# Designing a minibinder for a stress-response A/B barrel protein

The target is a stress-response A/B barrel domain-containing protein from the Terrabacteria group.

Target sequence: MITSILRLQFKDGVNEAEIQRVLSIIERTAKAESVAFYSIGRYFGDPQEGFTHAYCVGIPDLTALDRYFREPAHREGDFQFIPLLAKLSQMTVLDDPDPDMLVKIAACRNAAVDPEWMALFDRIGKTDQA

Starting binder: SGRRERARLAGELLPLVDRMARVGRRNGYSFVFPVLRRAREIAANDDVDGMRRNFGLSIKFFEFWADHYKENPEASSLLKQLAAVTREALEVVA

Computed backbone of the complex, before any changes:
């Protein structure tokens, strides 16, 4: 099982209706056949971190991960909601002991995620917080 | 011998990994971290089998990112150096 956990902070000026639309976009992506389980909602951690929402997706293996990245709704959804983010944190939980699993995940991602899609995340990676 | 060459190349590779990780954090290039982390781990532990299994793929990633981040000369230059040193290390253990 590959469990991806993402924590979200929205840009200033993103209102509640826009946030609810983003959660709906994420849920559409998370309903892919390749996803074994998901959870999406409000995040309650250290408020100084600035994250307000989070989601996770559980993906059984690398074959399912490849299908997940190749879902058209995944790319389309990311192009809609990622520009609204001030900050993104991504974490991976693995129950597979293979020491190379993170590199294999990166290879699956690079095979499907084109440079324009990657650039969406690079723009978030800039420090938007003081 | 091979051990001595690996030690020299690890001494070149580890500082480059650490510098690129700092550049990545500064610029939000989060995609680089899994490959940087694994390359650092392999080099720091003199993991010869890890070099044989992973450095071919690591080179491809470093070359891809050097082109992708070409508008950032610091990042692109570090990634090219990472590719070159990683290739040298793979050749030693091949």
């Amino acid at each position: 099982m590959i469990t991806s956990i993402l924590r979200l902070q929205f840009k200033d000026g993103v209102n509640e209706a826009e946030i609810q639309r983003v959660l709906s976009i994420i849920e559409r992506t998370a309903k892919a056949e390749s996803v074994a389980f998901y959870s999406i909602g409000r995040y309650f951690g250290d408020p100084q971190e600035g994250f307000t929402h989070a989601y996770c997706v559980g993906i059984p293996d690398l074959t399912a991960l490849d299908r997940y990245f190749r879902e058209p709704a995944h790319r389309e959804g990311d192009f809609q909601f990622i520009p609204l983010l001030a900050k993104l944190s991504q974490m991976t939980v693995l129950d597979d002991p293979d020491p190379d699993m993170l590199v294999k995940i990166a290879a699956c991602r690079n095979a499907a995620v084109d440079p324009e899609w990657m650039a969406l995340f690079d723009r978030i990676g800039k420090t938007d917080q003081a | 011998s091979g051990r001595r060459e690996r030690a020299r190349l690890a001494g070149e590779l580890l500082p480059l990994v650490d510098r690129m990780a700092r550049v990545g954090r500064r610029n939000g290039y989060s995609f680089v971290f899994p490959v940087l982390r694994r390359a650092r781990e392999i080099a720091a532990n003199d993991d010869v089998d890890g070099m044989r299994r992973n450095f071919g793929l690591s080179i491809k990633f470093f070359e891809f990112w050097a082109d992708h981040y070409k508008e950032n000369p610091e990042a692109s230059s570090l990634l090219k150096q990472l590719a070159a040193v990683t290739r040298e290390a793979l050749e030693v253990v091949a």

All structures and binding outcomes here are computed, with none measured.

## Design 1: N to T at position 54

How does the starting binder fare with threonine at this site in its third helix?

Prediction: The two are about level by the score, and the starting binder remains the working design. T54 keeps asparagine's hydrogen bond to target D100, while its packing moves from D100 to V103. The exchange appears to be an even one.

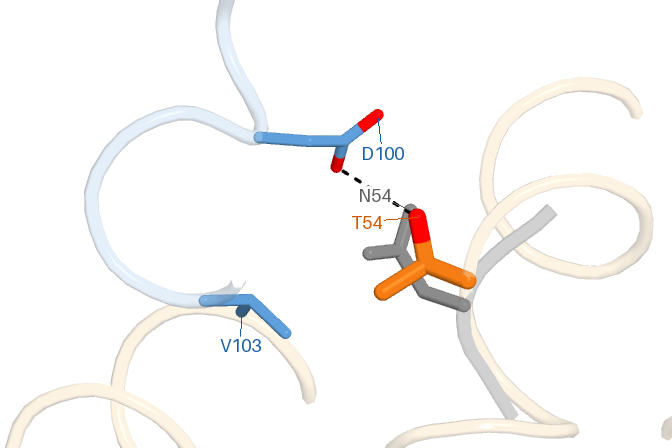
N to T at binder position 54 beside target D100 and V103, with the old side chain gray, the new one orange and target residues blue. In every panel, a dashed line is a polar contact in that particular model; only those that persist from model to model count as bonds in the text.

## Design 2: R to Q at position 53, L to F at position 57

What follows from a neutral side chain and a larger one in helix 3?

Prediction: This design is far inferior by the score and is dropped. In the working design, R53 forms a salt bridge with target D100 and L57 rests on V103. The variant has no reliable placement, so lost charge and added bulk are both possible causes.

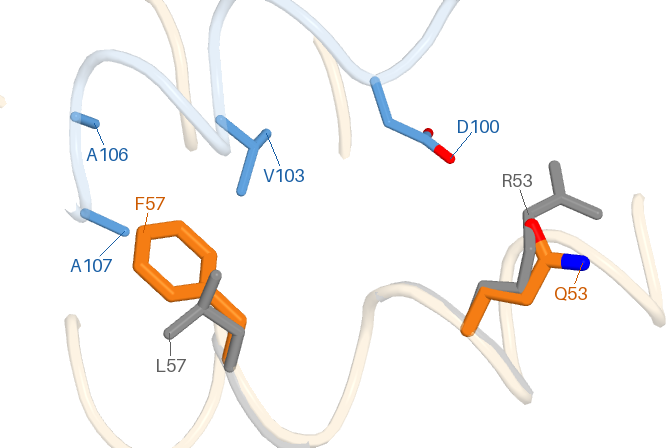
R to Q at 53 and L to F at 57, overlaid on the earlier pose near target D100, V103, A106 and A107.

## Design 3: P to V at position 34, L to G at position 57

How do these substitutions in helices 2 and 3 compare with the working design?

Prediction: By the score they are far inferior, and neither is kept. P34 only grazes target L102 and V103, whereas L57 packs against V103. Glycine removes that side chain and tends to loosen helices, but no dependable complex emerges to show which substitution matters.

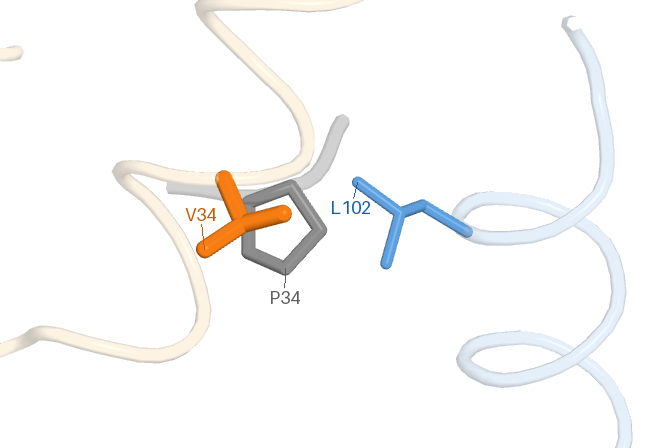
P to V at 34, overlaid on the earlier pose near target L102.

## Design 4: V to T at position 35

What does exchanging a methyl for a hydroxyl do in helix 2?

Prediction: The result is far inferior by the score, so valine stays. V35 merely brushes target A106, yet the threonine variant finds no convincing pose. So light a contact does not explain the loss; the site may need to be nonpolar to support the binder's fold.

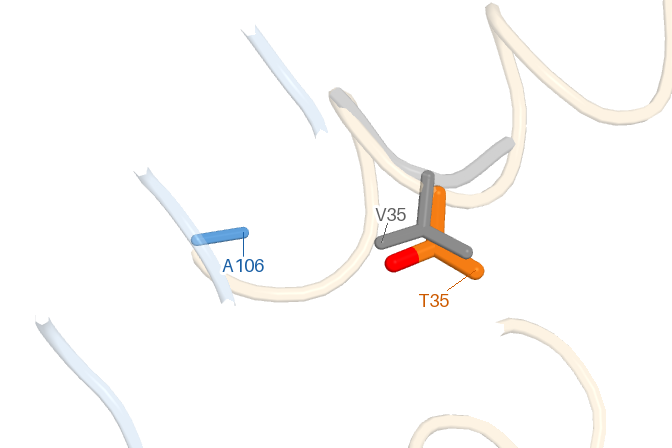
V to T at 35, overlaid on the earlier pose near target A106.

## Design 5: Y to F at position 29, F to M at position 61

What happens when a loop residue loses its hydroxyl and helix 3 loses a ring?

Prediction: The pair is superior by the score and becomes the working design. F29 packs against target D122, which tyrosine scarcely reached. M61 keeps the contacts with A106, A107 and N110, and binder F64 and W65 now also meet N110. Flexible methionine may let the helix settle closer, though neither substitution is tested alone.

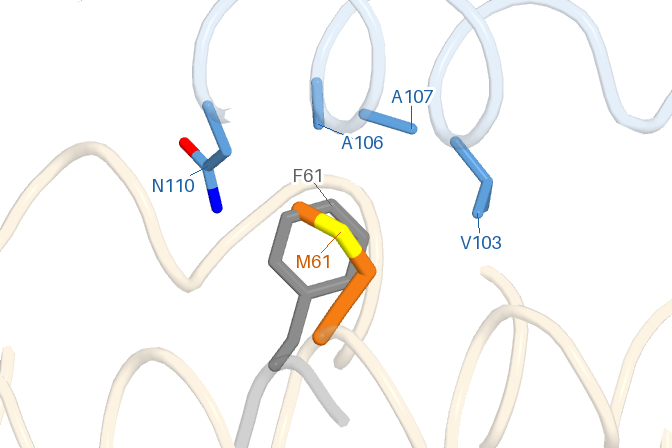
F to M at 61, with target V103, A106, A107 and N110.

## Design 6: G to N at position 2, V to T at position 35

How does T35 fare in this background, alongside a substitution near the binder's N terminus?

Prediction: The score rates it far inferior, and the working design stands. G2 has no lasting target contact, and V35 lightly touches target V103 and A106. The variant cannot be placed reliably. T35 is the likelier cause, since it had the same effect alone.

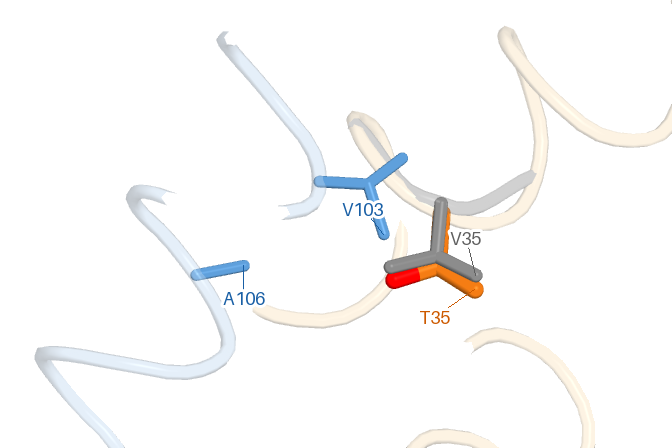
V to T at 35, overlaid on the earlier pose near target V103 and A106.

## Design 7: F to N at position 29, R to A at position 38

What comes of smaller side chains in the loop and helix 2?

Prediction: Far inferior by the score, this design is set aside. F29 lies against target D122. R38 forms a salt bridge with D100, hydrogen bonds to the P99 backbone and packs on P99 and V103. Alanine cannot supply those polar bonds, which may explain the unresolved pose, although N29 could contribute.

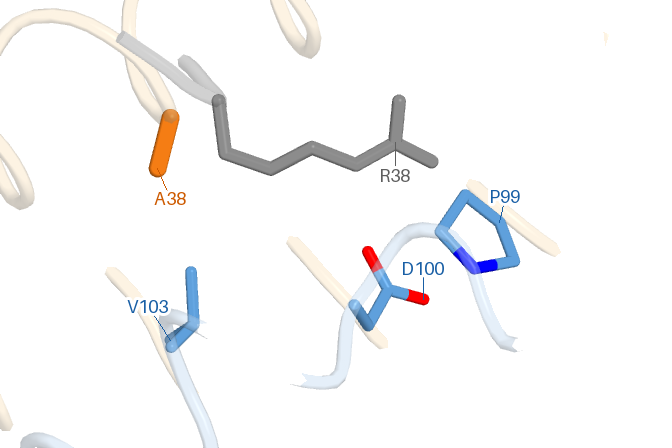
R to A at 38, overlaid on the earlier pose near target P99, D100 and V103.

## Design 8: N to R at position 27, P to V at position 34

How does the binder respond to arginine in helix 1 and valine in helix 2?

Prediction: It is far inferior by the score, and both original residues stay. N27 makes a backbone hydrogen bond to target K126, and P34 now packs against L102. The variant's pose is uncertain. Arginine might repel K126, or proline might shape helix 2 usefully; the effects are not separated.

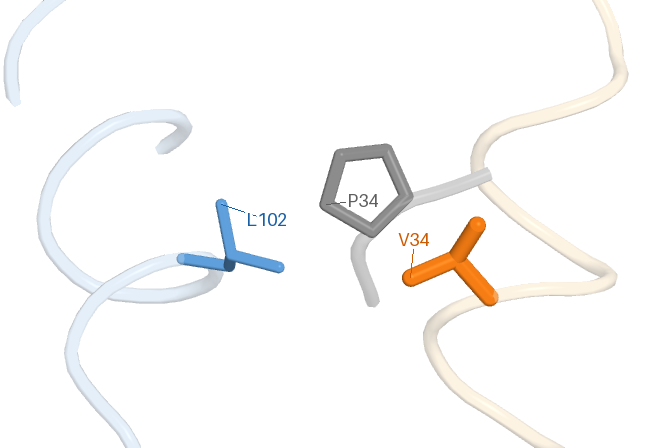
P to V at 34, overlaid on the earlier pose near target L102.

## Design 9: R to A at position 53, L to E at position 57

What is the effect of making helix 3 more negative?

Prediction: This version is far inferior by the score and goes no further. Alanine cannot form R53's salt bridge with target D100, and glutamate puts a charge where L57 covers nonpolar V103 and A107. Either could be costly, and no trustworthy pose is available to tell them apart.

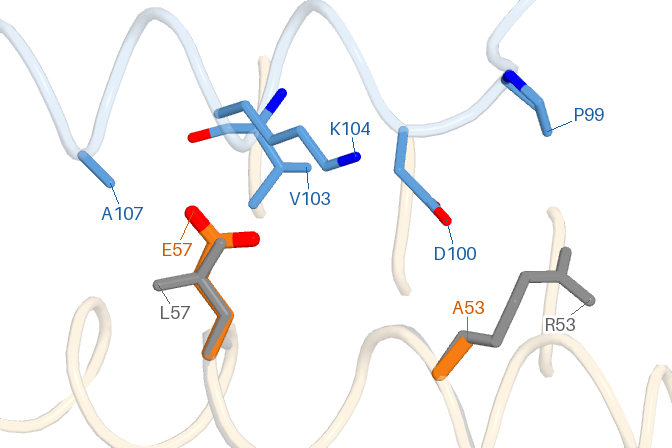
R to A at 53 and L to E at 57, overlaid on the earlier pose near target D100, V103, K104 and A107.

## Design 10: F to Q at position 29

How does a flexible amide compare with a ring in the binder's loop?

Prediction: Glutamine is inferior by the score, so F29 stays. Packing against target D122 dwindles to a faint touch. This lone substitution suggests that phenylalanine's broad nonpolar face is useful here, even beside an acidic residue.

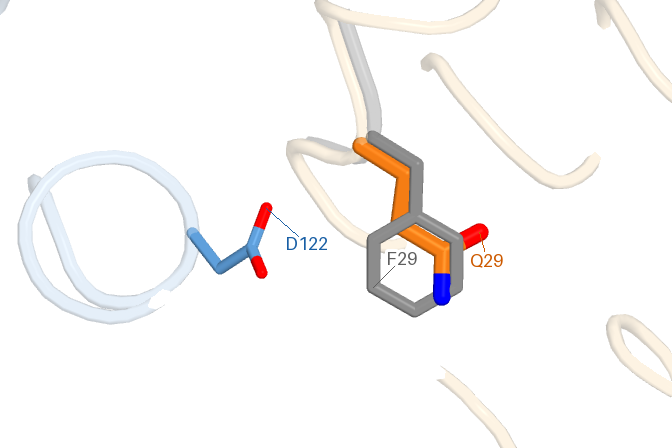
F to Q at 29, with target D122.

## Design 11: R to F at position 53, F to L at position 64

What happens when helix 3 gains a ring at one site and loses one at another?

Prediction: The score marks this design inferior, and it is not carried forward. F53 makes no steady contact in place of the salt bridge to target D100. Where F64 packed against N110 and M118, the smaller L64 only skims N110. Both losses may count.

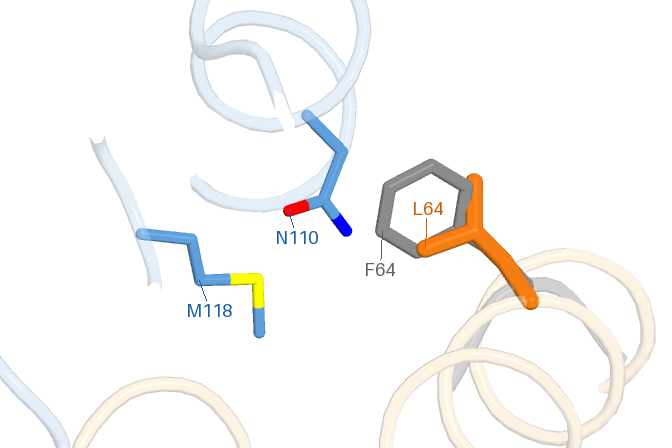
F to L at 64, with target N110 and M118.

## Design 12: F to H at position 29, W to L at position 65

How do smaller replacements for these two aromatic residues fare?

Prediction: Together they are far inferior by the score and are discarded. F29 and W65 pack against target D122 and N110, respectively, while the variant has no well-defined pose. Reduced packing is a plausible cause, but it cannot be assigned to one site.

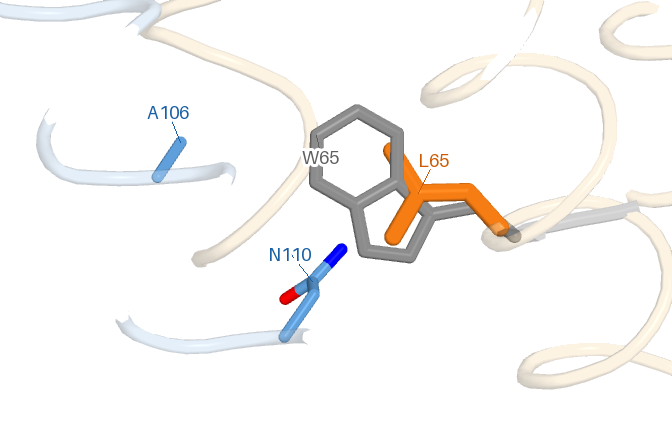
W to L at 65, overlaid on the earlier pose near target A106 and N110.

## Design 13: N to T at position 54, K to R at position 70

What does T54 do when paired with a conservative loop substitution?

Prediction: The combination is superior by the score and takes over as the working design. T54 retains the hydrogen bond and packing with target D100 and adds V103. Neither residue at 70 holds a target contact. Since T54 alone was neutral earlier, the gain may depend on the new background or an indirect effect of R70.

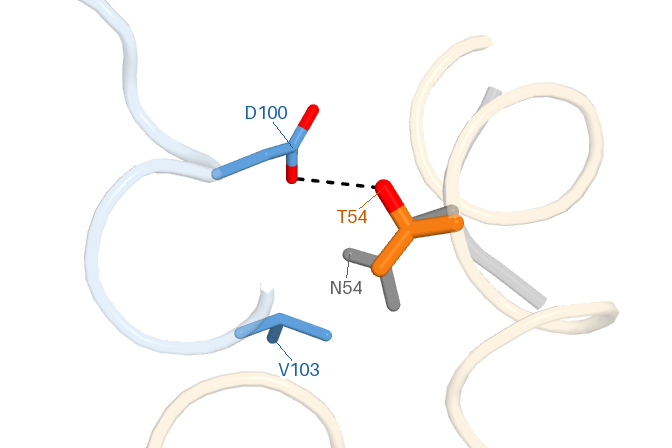
N to T at 54, with target D100 and V103.

## Design 14: M to N at position 61

What does a short polar side chain do in the middle of the helix 3 interface?

Prediction: Asparagine is superior by the score and enters the working design. M61 only packed on target A106, A107 and N110. N61 still packs on both alanines and hydrogen bonds to N110 and the backbone of V103 and A107. Nearby, binder L57 gains K104, while W65 gains A106 and a hydrogen bond to N110. The amide probably pays for its burial by finding polar partners.

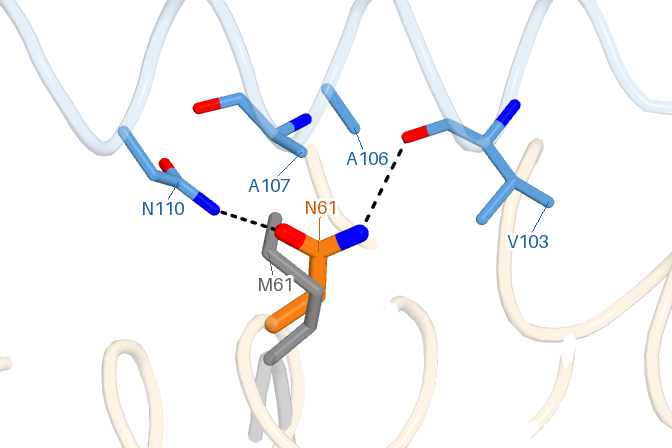
M to N at 61, with target V103, A106, A107 and N110.

## Design 15: F to K at position 31

How does lysine compare with phenylalanine in helix 2?

Prediction: By the score it is inferior, and F31 is retained. The ring packs against target R109, M118 and F121. Lysine reaches only the first two, and binder W65 loses its hydrogen bond to N110. A positive charge probably suits this largely nonpolar patch poorly, especially beside R109.

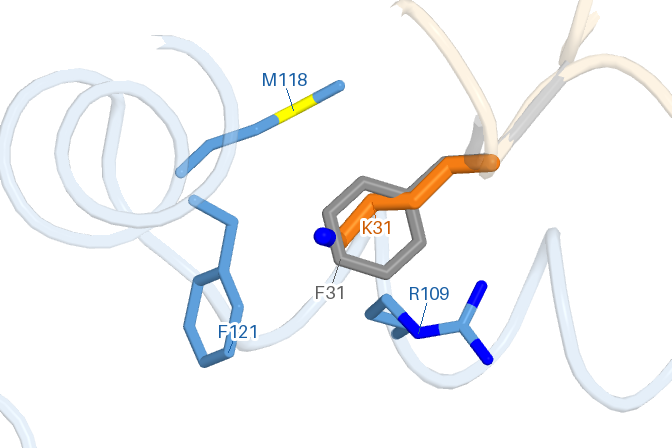
F to K at 31, with target R109, M118 and F121.

## Design 16: F to K at position 64, Y to N at position 69

What follows when two helix 3 rings give way to polar side chains?

Prediction: The outcome is far inferior by the score, leaving the working design unchanged. K64 hardly meets target N110 and M118, where F64 packed. N69 loses tyrosine's packing on M118 and D122 and its hydrogen bond to D122. The binder shifts, and its F31 leaves target F121, suggesting that the rings jointly hold this end in place.

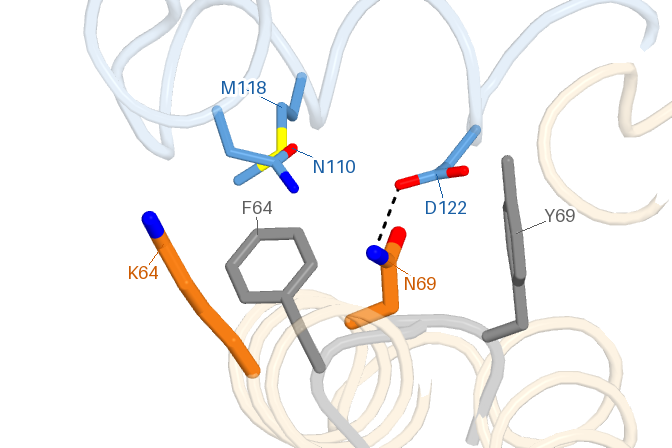
F to K at 64 and Y to N at 69 near target N110, M118 and D122, with the old binder overlaid on the new pose.

## Design 17: G to A at position 24, T to I at position 54

What is the effect of more nonpolar side chains in helices 1 and 3?

Prediction: This design is superior by the score and becomes the working design. I54 gives up the hydrogen bond to target D100 but extends its packing from D100 and V103 to K104. Binder V35 also settles against V103. Position 24 stays out of contact, though alanine may steady helix 1, so credit cannot go to isoleucine alone.

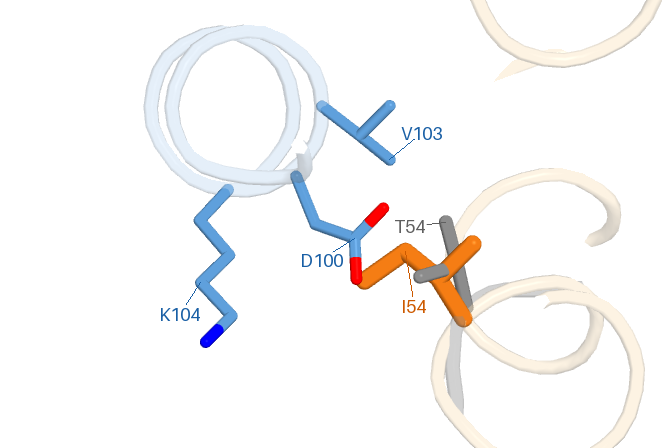
T to I at 54, with target D100, V103 and K104.

## Design 18: R to G at position 38, Y to F at position 69

How does the binder fare without this arginine side chain and this hydroxyl?

Prediction: The score puts it far inferior, and both substitutions are dropped. G38 loses all of arginine's contacts with target P99, D100 and V103. F69 cannot hydrogen bond to D122, only grazes it and no longer packs on M118. Binder H68 also leaves P115. New packing of R53 on D100 apparently cannot offset losses at both ends of the interface.

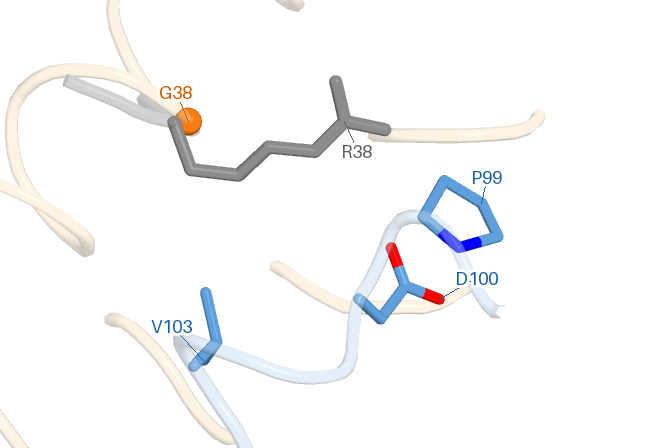
R to G at 38, with target P99, D100 and V103.

## Design 19: I to N at position 54, F to T at position 64

What comes of restoring asparagine while placing threonine further along helix 3?

Prediction: The pair is inferior by the score and is not adopted. N54 regains the hydrogen bond to target D100 but misses K104, and T64 keeps N110 but loses M118. Binder L57 no longer packs on V103 or A107, although F29 gains packing on D122. Lost nonpolar contact probably outweighs these gains, with each substitution's share unknown.

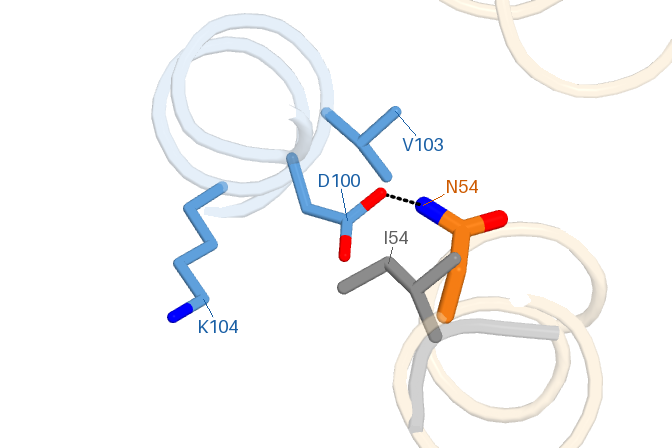
I to N at 54, with target D100, V103 and K104.

## What the target wants from a binder

Design 17 is the best overall, far superior to the start by the score, with a confidently predicted interface. It carries G to A at position 24, Y to F at position 29, N to I at position 54, F to N at position 61 and K to R at position 70.

Final binder: SGRRERARLAGELLPLVDRMARVARRNGFSFVFPVLRRAREIAANDDVDGMRRIFGLSIKNFEFWADHYRENPEASSLLKQLAAVTREALEVVA

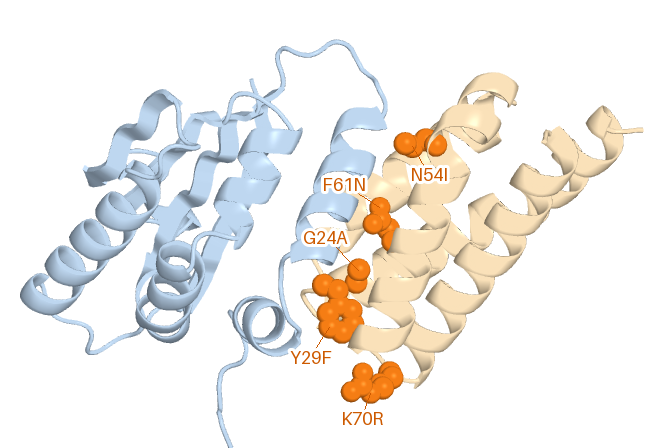
The final complex, with the target pale blue, the binder pale orange and side chains that differ from the start as orange spheres.

The predictions favor positive binder residues, R38 and R53, at target D100, with nonpolar P34, V35, I54 and L57 around the target's L102, V103, K104 and A107. At binder position 61 they favor a small amide that bonds to the target backbone and N110, supported by W65. Further along, they favor binder rings: F31 against target R109 and F121, F64 against M118, and H68 and Y69 hydrogen bonding to D122. Phenylalanine is also preferred to glutamine at binder position 29.

The predictions most directly disfavor threonine at binder position 35 and lysine at 31. Removing either arginine, replacing P34 or L57, or shrinking the helix 3 rings also looks best avoided, though that evidence comes only from paired substitutions.